# Side-chain changes in a minibinder against a DUF4326 domain-containing protein

The target was a DUF4326 domain-containing protein.

Target sequence: MTKPVRLQLSRRKGFDLQGTSLAVNGLAAVKVDRTTHFGNHYRVDRDEYATPSARWMVAHRCVEATFPSKREAIADAVERFRKDVSHTGPHNSRLIDPVPTRTDIIKALRGRNLACWCKPGAPCHADVLLEIANGPLCDEVGR

Starting binder sequence: MDLEDLLNNEIIRKRLGEEFIEKARELKKKALNGEDVEEAVLDLLYDNKKKFKKAYKELKETDPDFKDFFEGVRDDPDAIEALIEQFYDKIVER

Predicted structure:
Amino acid sequence: MTKPVRLQLSRRKGFDLQGTSLAVNGLAAVKVDRTTHFGNHYRVDRDEYATPSARWMVAHRCVEATFPSKREAIADAVERFRKDVSHTGPHNSRLIDPVPTRTDIIKALRGRNLACWCKPGAPCHADVLLEIANGPLCDEVGR
Amino acid sequence: MDLEDLLNNEIIRKRLGEEFIEKARELKKKALNGEDVEEAVLDLLYDNKKKFKKAYKELKETDPDFKDFFEGVRDDPDAIEALIEQFYDKIVER
């Protein structure tokens, strides 16, 4: 019944993730930043020599796309993550690093608040993980 | 840590230089006056990314407050990005 939510990690001294999470809705929190298996490996970076239309890069081992704004690049990185974890992305030999499976996501993250560094309101891979972890279980359809 | 704490840090001033400090303060004034400074701040910060890399390496070794700041990051690129994001947030916040 309680809906898991996204939380923002903080570098302030004394930040208590679990205390914050419990105060919000009584659920425990799990980190999904790049220190964990659930991090988004697509990076947003700036090419200081590119034209304004291609200034912001989305990359993992190589540049995947470029955009005129950081906001657009962040959204693209999140959608690439969604495709990777949902197995709907293009066939791509550049997926060298393992991505979590749907089973991994459900087992580890279902019913828990998910914490990352992303700004409130910004696109974030934690939103993708929340959808997958807390979605319907397909093997229950025949009941 | 607020913006003036960042800009008055000796390692930050040494590695980023006084021109950077002056530009950051100018952009903060504009943000407080209601101007949209986001793109100009990104320009300032990312044009100085190599200097941020040098500052990061010295800060994590010698400054206890920044040592804790960097404890939660996976690697150097993420740590440098975390430092840049701290400056961005403190300049653009109103």
């Amino acid at each position: 019944m309680t809906k898991p939510v996204r939380l923002q990690l903080s570098r302030r001294k004394g930040f208590d993730l679990q205390g914050t999470s419990l105060a919000v809705n009584g659920l425990a929190a799990v980190k999904v930043d790049r220190t964990t298996h659930f991090g988004n490996h697509y990076r947003v970076d700036r090419d200081e020599y590119a034209t304004p239309s291609a200034r912001w890069m989305v990359a993992h081992r190589c540049v995947e796309a470029t955009f005129p704004s950081k906001r657009e690049a962040i959204a693209d990185a999140v959608e690439r993550f969604r495709k990777d974890v949902s197995h709907t992305g293009p066939h791509n030999s550049r997926l060298i690093d393992p991505v979590p499976t749907r089973t991994d996501i459900i087992k580890a993250l279902r019913g828990r608040n998910l914490a990352c560094w992303c700004k409130p309101g910004a696109p974030c891979h934690a939103d993708v993980l929340l959808e997958i972890a807390n979605g319907p279980l397909c093997d229950e359809v025949g009941r | 840590m607020d913006l003036e704490d960042l800009l008055n840090n000796e390692i930050i001033r040494k590695r980023l230089g006084e021109e950077f400090i002056e530009k950051a303060r100018e952009l903060k004034k504009k943000a407080l006056n209601g101007e949209d400074v986001e793109e100009a701040v990104l320009d300032l910060l990312y044009d100085n990314k190599k200097k941020f890399k040098k500052a990061y390496k010295e800060l994590k070794e010698t400054d206890p407050d920044f040592k804790d700041f960097f404890e939660g990051v996976r690697d150097d690129p993420d740590a440098i990005e975390a430092l840049i994001e701290q400056f961005y947030d403190k300049i653009v916040e109103r």

All structures and binding effects described here were computed, not measured.

## 1. R15Y + F69L + R74K

The binder changes R15Y + F69L + R74K were evaluated against the reference (the best design so far, initially the starting binder), and the prediction was strongly unfavorable. In the reference, binder F69 lay against target R11 and hydrogen-bonded to it through the backbone. Binder R74 rested on target R34 and T35, near the like charge of R43, while binder R15 had no lasting contact. The mutant could not be placed reliably on the target, so no single change could be blamed.

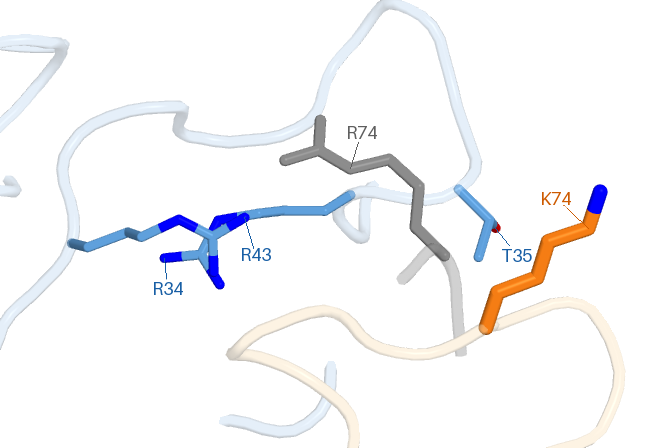
R74K overlaid on the reference pose near target R34, T35 and R43, with the old side chain gray, the new one orange and target residues blue. Here and below, any dashes link polar atoms that lie close in one sampled model; only those that persist from model to model count as bonds in the text.

## 2. D43Q + A82V

Judged against the reference, D43Q + A82V diminished predicted binding. Binder D43 had formed salt bridges with target R46 and R55, whereas the neutral glutamine only grazed target R46 and E48. Valine at binder position 82 made fuller contact with target R11 than alanine had, and binder E39 picked up a salt bridge to target R46. These and other gains apparently failed to offset the missing aspartate and a lost contact between binder L42 and target K70.

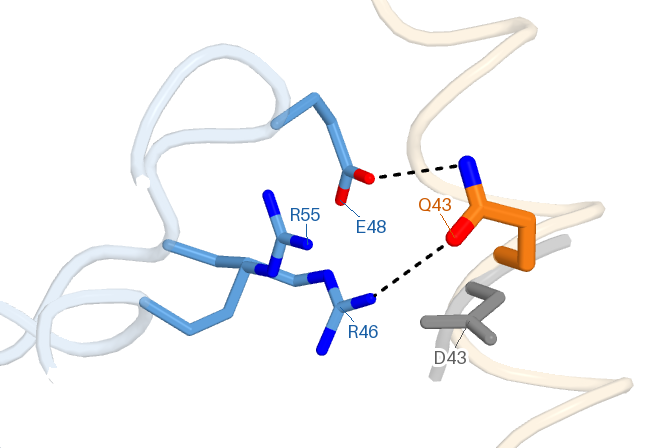
D43Q beside target R46, E48 and R55.

## 3. A82L + E85H

Predicted binding after A82L + E85H was much weaker. Binder E85 had paired with target K70 and K119, and binder A82 had only brushed target R11. No dependable complex emerged. A mostly uncharged histidine is a poor substitute for a carboxylate between lysines, although the bulk of leucine may also have mattered.

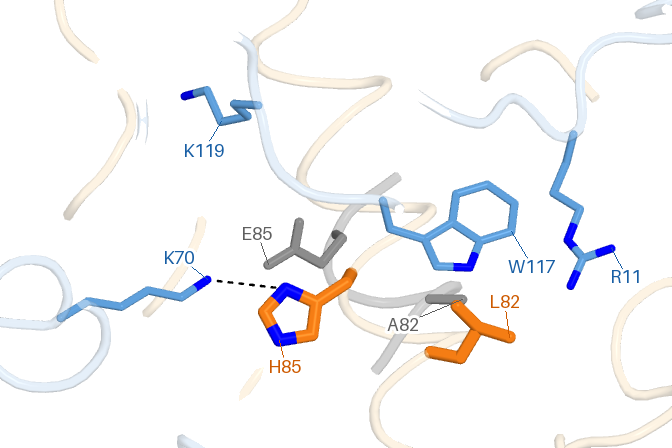
E85H and A82L with target R11, K70, W117 and K119.

## 4. E39V + G72A + D78A

The computed verdict on E39V + G72A + D78A was strongly unfavorable. Binder D78 had bridged target R34 and R43, binder G72 lay in a loop skimming the target, and binder E39 had no steady partner. The mutant's placement was uncertain. Removing an acid from between arginines was a plausible cause, but replacing glycine could also have strained the loop.

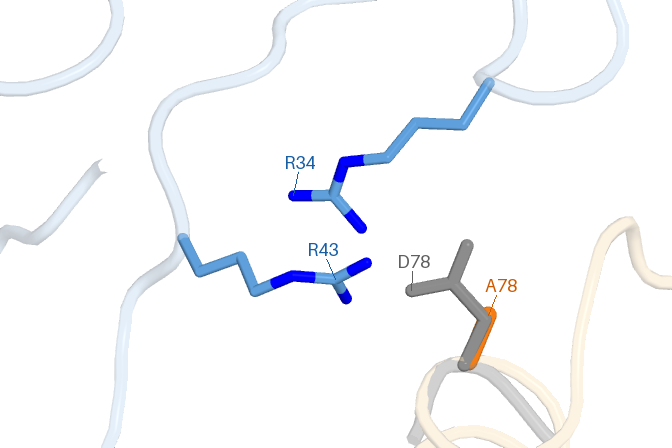
D78A overlaid on the reference pose, with target R34 and R43.

## 5. D43Q + K49Y + D75G

Relative to the reference, D43Q + K49Y + D75G greatly reduced modelled binding. Each change removed a charge used in salt bridges: binder D43 with target R46 and R55, binder K49 with target D45, and binder D75 with target R43. No reliable arrangement was found, perhaps because charge pairing was stripped from both a helix and a loop.

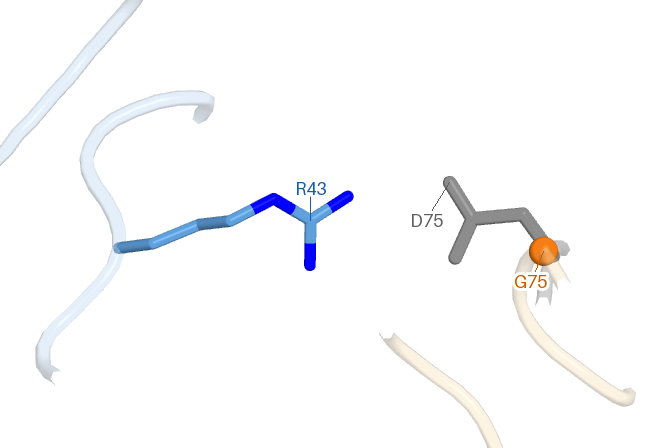
D75G superimposed on the reference pose beside target R43.

## 6. F69L + D78S

Binding after F69L + D78S was predicted to be far weaker. Leucine replaced the binder ring that had lain against target R11, and serine replaced the acid facing target R34 and R43. Serine can form hydrogen bonds but cannot balance an arginine's charge. That may explain the result, though the new contacts could not be established.

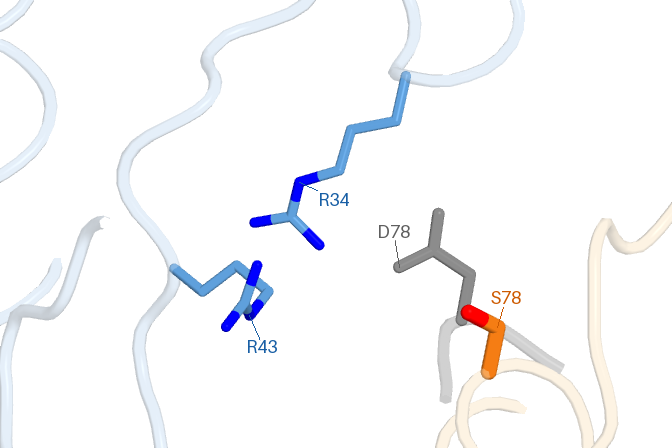
D78S with target R34 and R43.

## 7. F69M + R74E + D78H

When F69M + R74E + D78H was evaluated, the prediction was heavily unfavorable. Reversing the charge of binder R74 might have relieved repulsion from target R43. However, the mutant also gave up the D78 carboxylate and the F69 ring, and it had no well-defined position on the target. An acid at binder position 74 evidently did not rescue this combination.

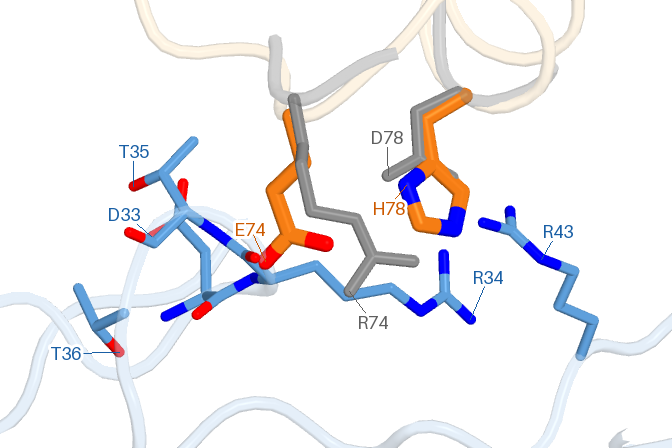
R74E and D78H overlaid on the reference pose near target R34, T35 and R43.

## 8. E39D + K49D + F69A

Compared with the reference, E39D + K49D + F69A gave much poorer predicted binding. The complex was too uncertain to reveal new contacts. K49D put an acid where the binder had paired with target D45, probably turning attraction into repulsion, and F69A removed the ring beside target R11. E39D shortened a binder side chain that had no persistent contact.

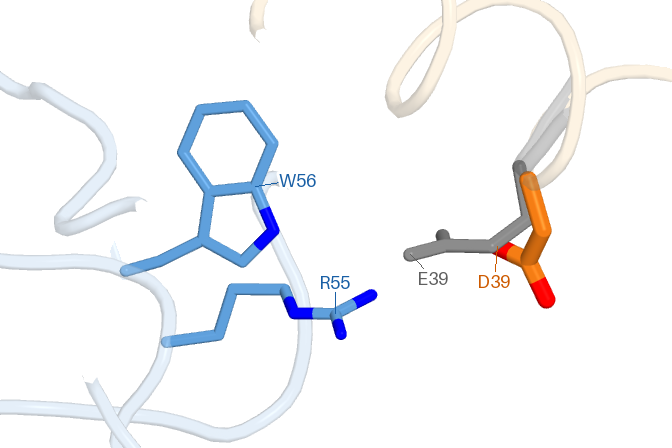
E39D laid onto the reference pose, with target R55 and W56.

## 9. D75E + A82I

Computed binding after D75E + A82I was much weaker. Binder D75 had formed a salt bridge with target R43, and glutamate kept that charge on a longer side chain. Isoleucine added branched bulk near target R11. Either change might have upset the local fit, but with no trustworthy complex, the contacts did not settle the cause.

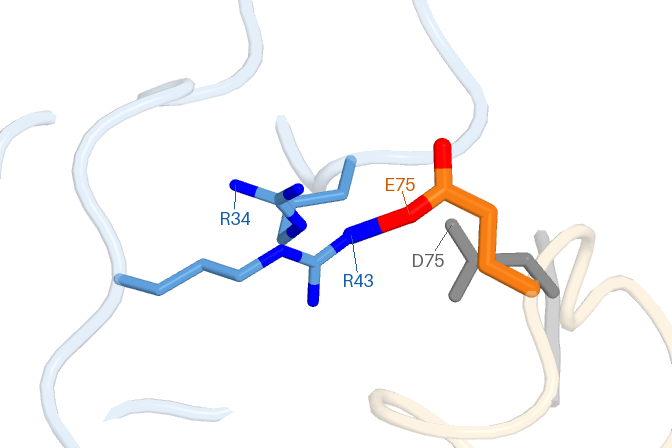
D75E near target R34 and R43.

## 10. L42D + F69I

The predicted effect of L42D + F69I on binding was roughly neutral, and the starting design remained the reference. Aspartate at binder position 42 still lay against target W56 and K70, losing a backbone hydrogen bond to target R46 but gaining a salt bridge to K70. Binder E81 switched from that lysine to target R34. Binder I69 kept the backbone hydrogen bond to target R11 without the packing. Gains and losses may have cancelled.

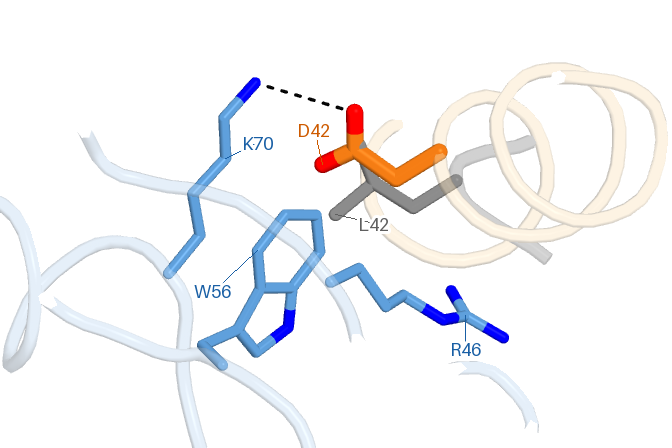
L42D among target R46, W56 and K70.

## 11. D78R + E81K + A82R

Against the reference, D78R + E81K + A82R sharply diminished predicted binding. Binder D78 had paired with target R34 and R43, binder E81 with target K70, and binder A82 lay near target R11. The changes thus turned a positively charged helix face toward a basic surface. Repulsion was the likely reason that no convincing complex was obtained.

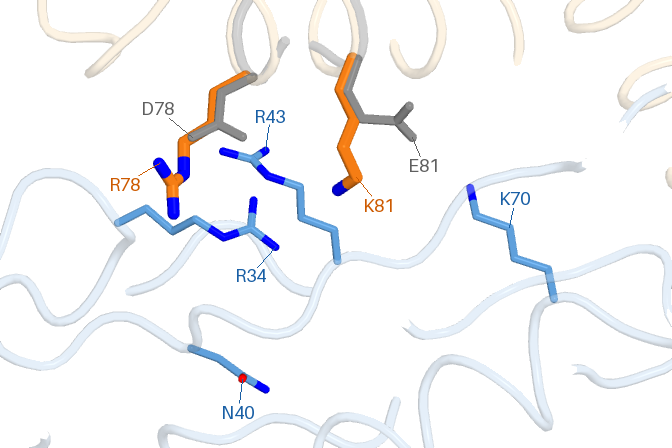
D78R and E81K overlaid on the reference pose, with target R34, N40, R43 and K70.

## 12. R74Y + D78K

After R74Y + D78K, modelled binding was far weaker. Tyrosine removed the binder loop's positive charge near target R43, but lysine introduced another in place of the acid that had bridged target R34 and R43. The mutant's orientation was unresolved, and the charge reversal seemed the more probable cause.

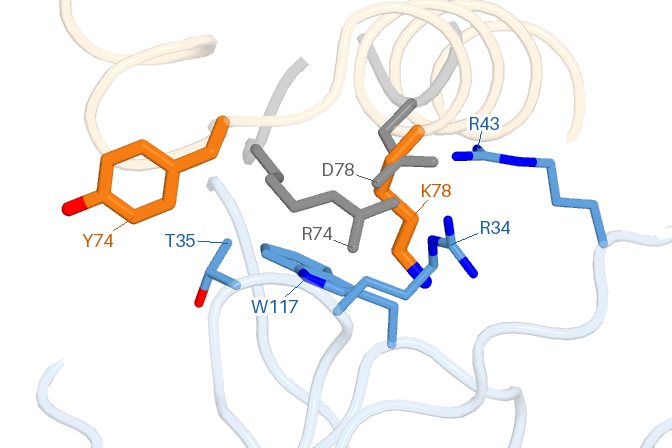
D78K and R74Y with target R34, T35, R43 and W117.

## 13. Y46R + E81L

Evaluation of Y46R + E81L gave a strongly unfavorable prediction. Binder Y46 had nestled against target R46 and W56, whose flat groups suit an aromatic neighbor. An arginine there could have been repelled by the target's own. E81L also removed the acid paired with target K70, and without a reliable model the two effects could not be separated.

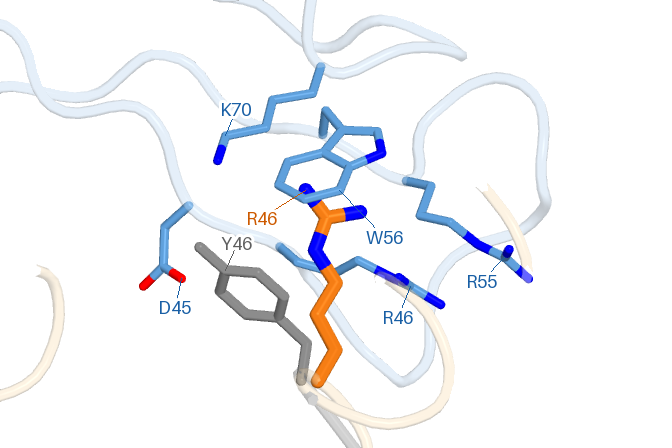
Binder Y46R superimposed on the reference pose near target D45, R46, R55, W56 and K70.

## 14. D65A + F69T

Judged against the reference, D65A + F69T greatly diminished computed binding. Binder position 65 made no lasting contact before or after, while threonine at 69 lost both the packing and the backbone hydrogen bond with target R11. The nearby loop seemed to shift: binder R74 came off target R34, and binder D75 lost its salt bridge to target R43. New contacts from binder D76 to target R11 and binder P77 to target T35 apparently did not compensate.

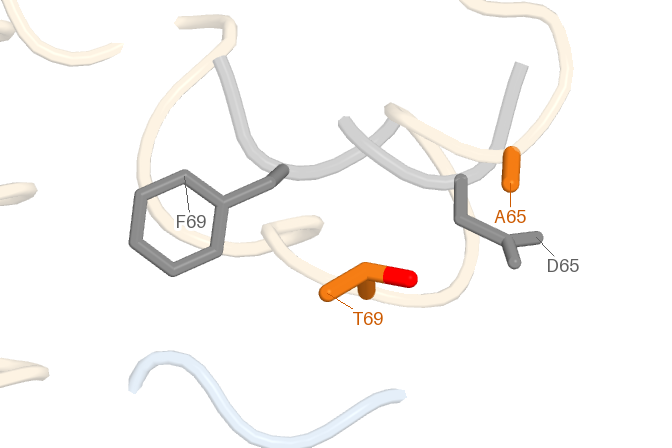
F69T and D65A, with the old binder laid onto the new pose and no target residue close enough to draw.

## 15. E71A + P77F

Predicted binding after E71A + P77F was stronger, and this mutant became the reference. Binder P77 had scarcely reached target R43, whereas phenylalanine packed against both R43 and D45 of the target. Binder Y46 gained a hydrogen bond to target K70, while binder E81 lost its salt bridge to that lysine and lay near the like charge of target D45. Binder position 71 had no steady contact in either form, so the new ring was the likelier source of the gain, though it was not tested alone.

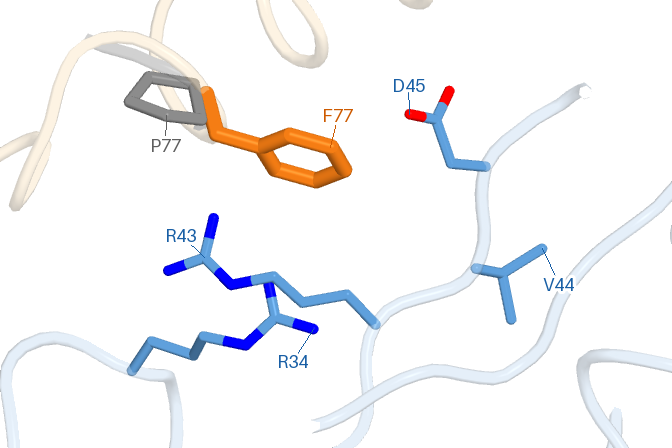
P77F with target R34, R43, V44 and D45.

## 16. I21L + E81Q + Q86F

I21L + E81Q + Q86F was evaluated on top of E71A + P77F, and the prediction was favorable. Glutamine at binder position 81 removed the negative charge near target D45 and lightly touched target V44. Binder F86 lay against target R11, where Q86 had made no steady contact, and binder position 21 stayed out of contact. Binder D47 and K49 gained hydrogen bonds to the backbones of target Y49 and R46, respectively, although binder Y46 lost its bond to target K70. Reduced repulsion and added packing may both have helped, and all three changes were carried into the new reference.

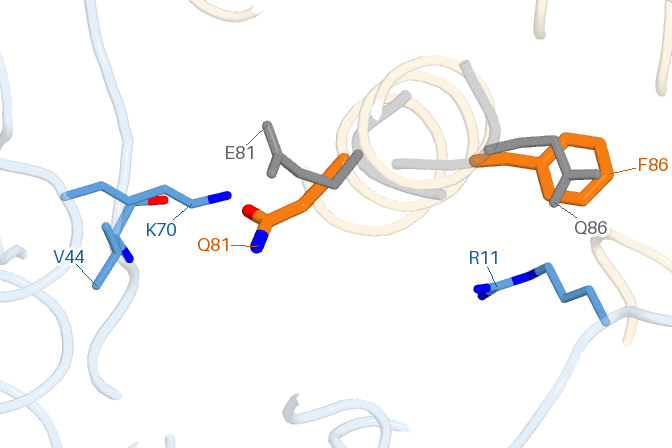
E81Q and Q86F with target R11, V44 and K70.

## 17. K50L + D78H + A82N

Compared with the updated reference, K50L + D78H + A82N gave much weaker predicted binding. Binder K50 had rested on target E48 and hydrogen-bonded to it through the backbone, while binder D78 had packed and formed a salt bridge with target R34. The mutant could not be positioned with confidence. Loss of the acid was again a plausible cause, though K50L or the larger residue at binder position 82, near target R11, could have contributed.

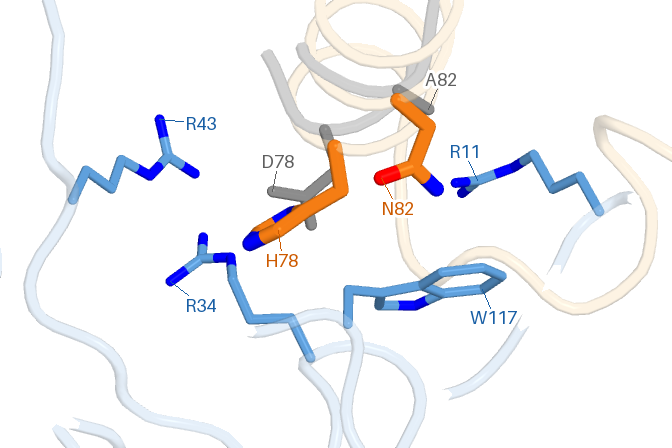
D78H and A82N overlaid on the reference pose, with target R11, R34, R43 and W117.

## 18. D47E + K50Y + D78L

Binding after D47E + K50Y + D78L was expected to be far weaker. Binder D47 had lain against target Y49 and hydrogen-bonded to its backbone, next to the contact between binder K50 and target E48. The mutant altered both binder residues and offered target R34 a hydrocarbon in place of a counter-charge. Disruption at either site might explain why no credible complex resulted.

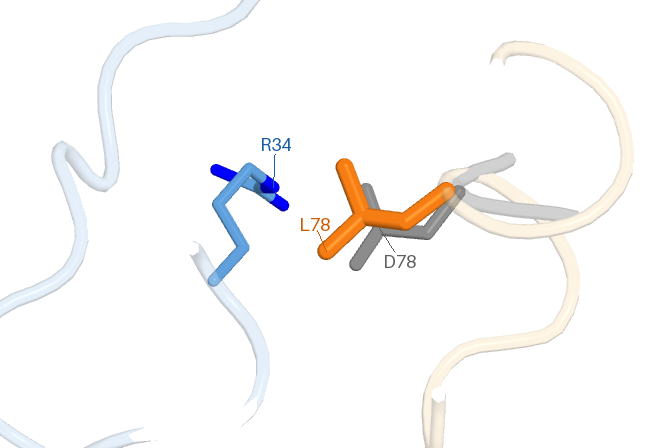
D78L laid onto the reference pose beside target R34.

## 19. D47P + E85D

The computed verdict on D47P + E85D was about neutral, and the changes were not kept. Proline at binder position 47 exchanged the contacts with target Y49 for packing against target E48. The shorter acid at binder position 85 still reached target K70 but no longer K119. Other contacts also disappeared, including the salt bridge from binder D43 to target R55. The contacts did not explain why these losses cost so little.

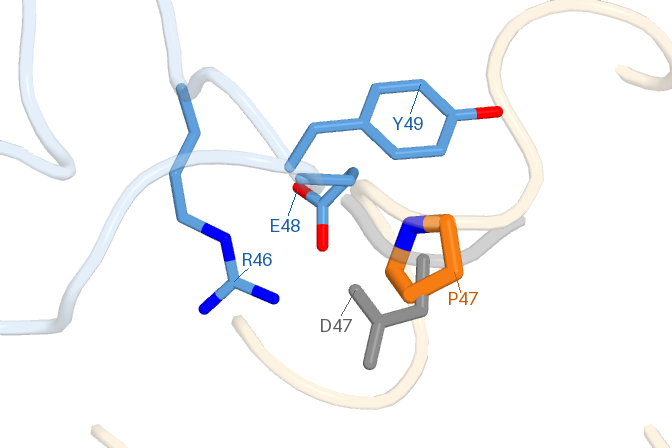
D47P near target R46, E48 and Y49.

## The resulting design

The best design was mutant 16, which carried I21L + E71A + P77F + E81Q + Q86F. It was predicted to bind far better than the starting binder, and its interface was modelled with confidence.

Final binder sequence: MDLEDLLNNEIIRKRLGEEFLEKARELKKKALNGEDVEEAVLDLLYDNKKKFKKAYKELKETDPDFKDFFAGVRDDFDAIQALIEFFYDKIVER

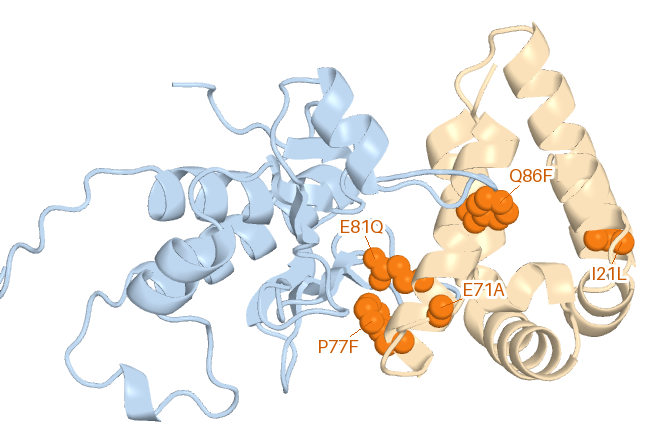
The whole final complex, with the target pale blue, the binder pale orange and side chains that differ from the start as orange spheres.

## What the target wants from a binder

The predictions favored acids facing the target's arginines and lysines. Binder E39 paired with target R55, binder D43 with target R46 and R55, and binder D75 with target R43. Binder D78 met target R34, binder E85 met target K70 and K119, and binder D89 shared that last lysine. Every mutant that replaced D78 fared far worse, although each carried other changes too. Near target D45 the preference differed, with a lysine at binder position 49 and a neutral glutamine at 81 in the best design.

The predictions also favored aromatic packing among these charges. Both improvements included a new phenylalanine against a target arginine, binder F77 on target R43 and binder F86 on target R11, though neither was isolated. Binder F69 also covered target R11, while binder L42 and Y46 lay against target W56. Binder D47 and K50 added packing and backbone-mediated hydrogen bonds along target E48 and Y49.

The changes to avoid, on this evidence, were removing the acids at binder positions 43 and 78, lengthening or removing the one at 75, and pointing new positive charges at the basic surface. Every mutant that enlarged binder A82 also lost ground, as did every replacement of F69 except isoleucine alongside L42D. Overall, the predictions favored keeping the salt-bridge network, leaving position 82 small, and adding aromatic rings where the binder had made little contact with a neighboring target arginine.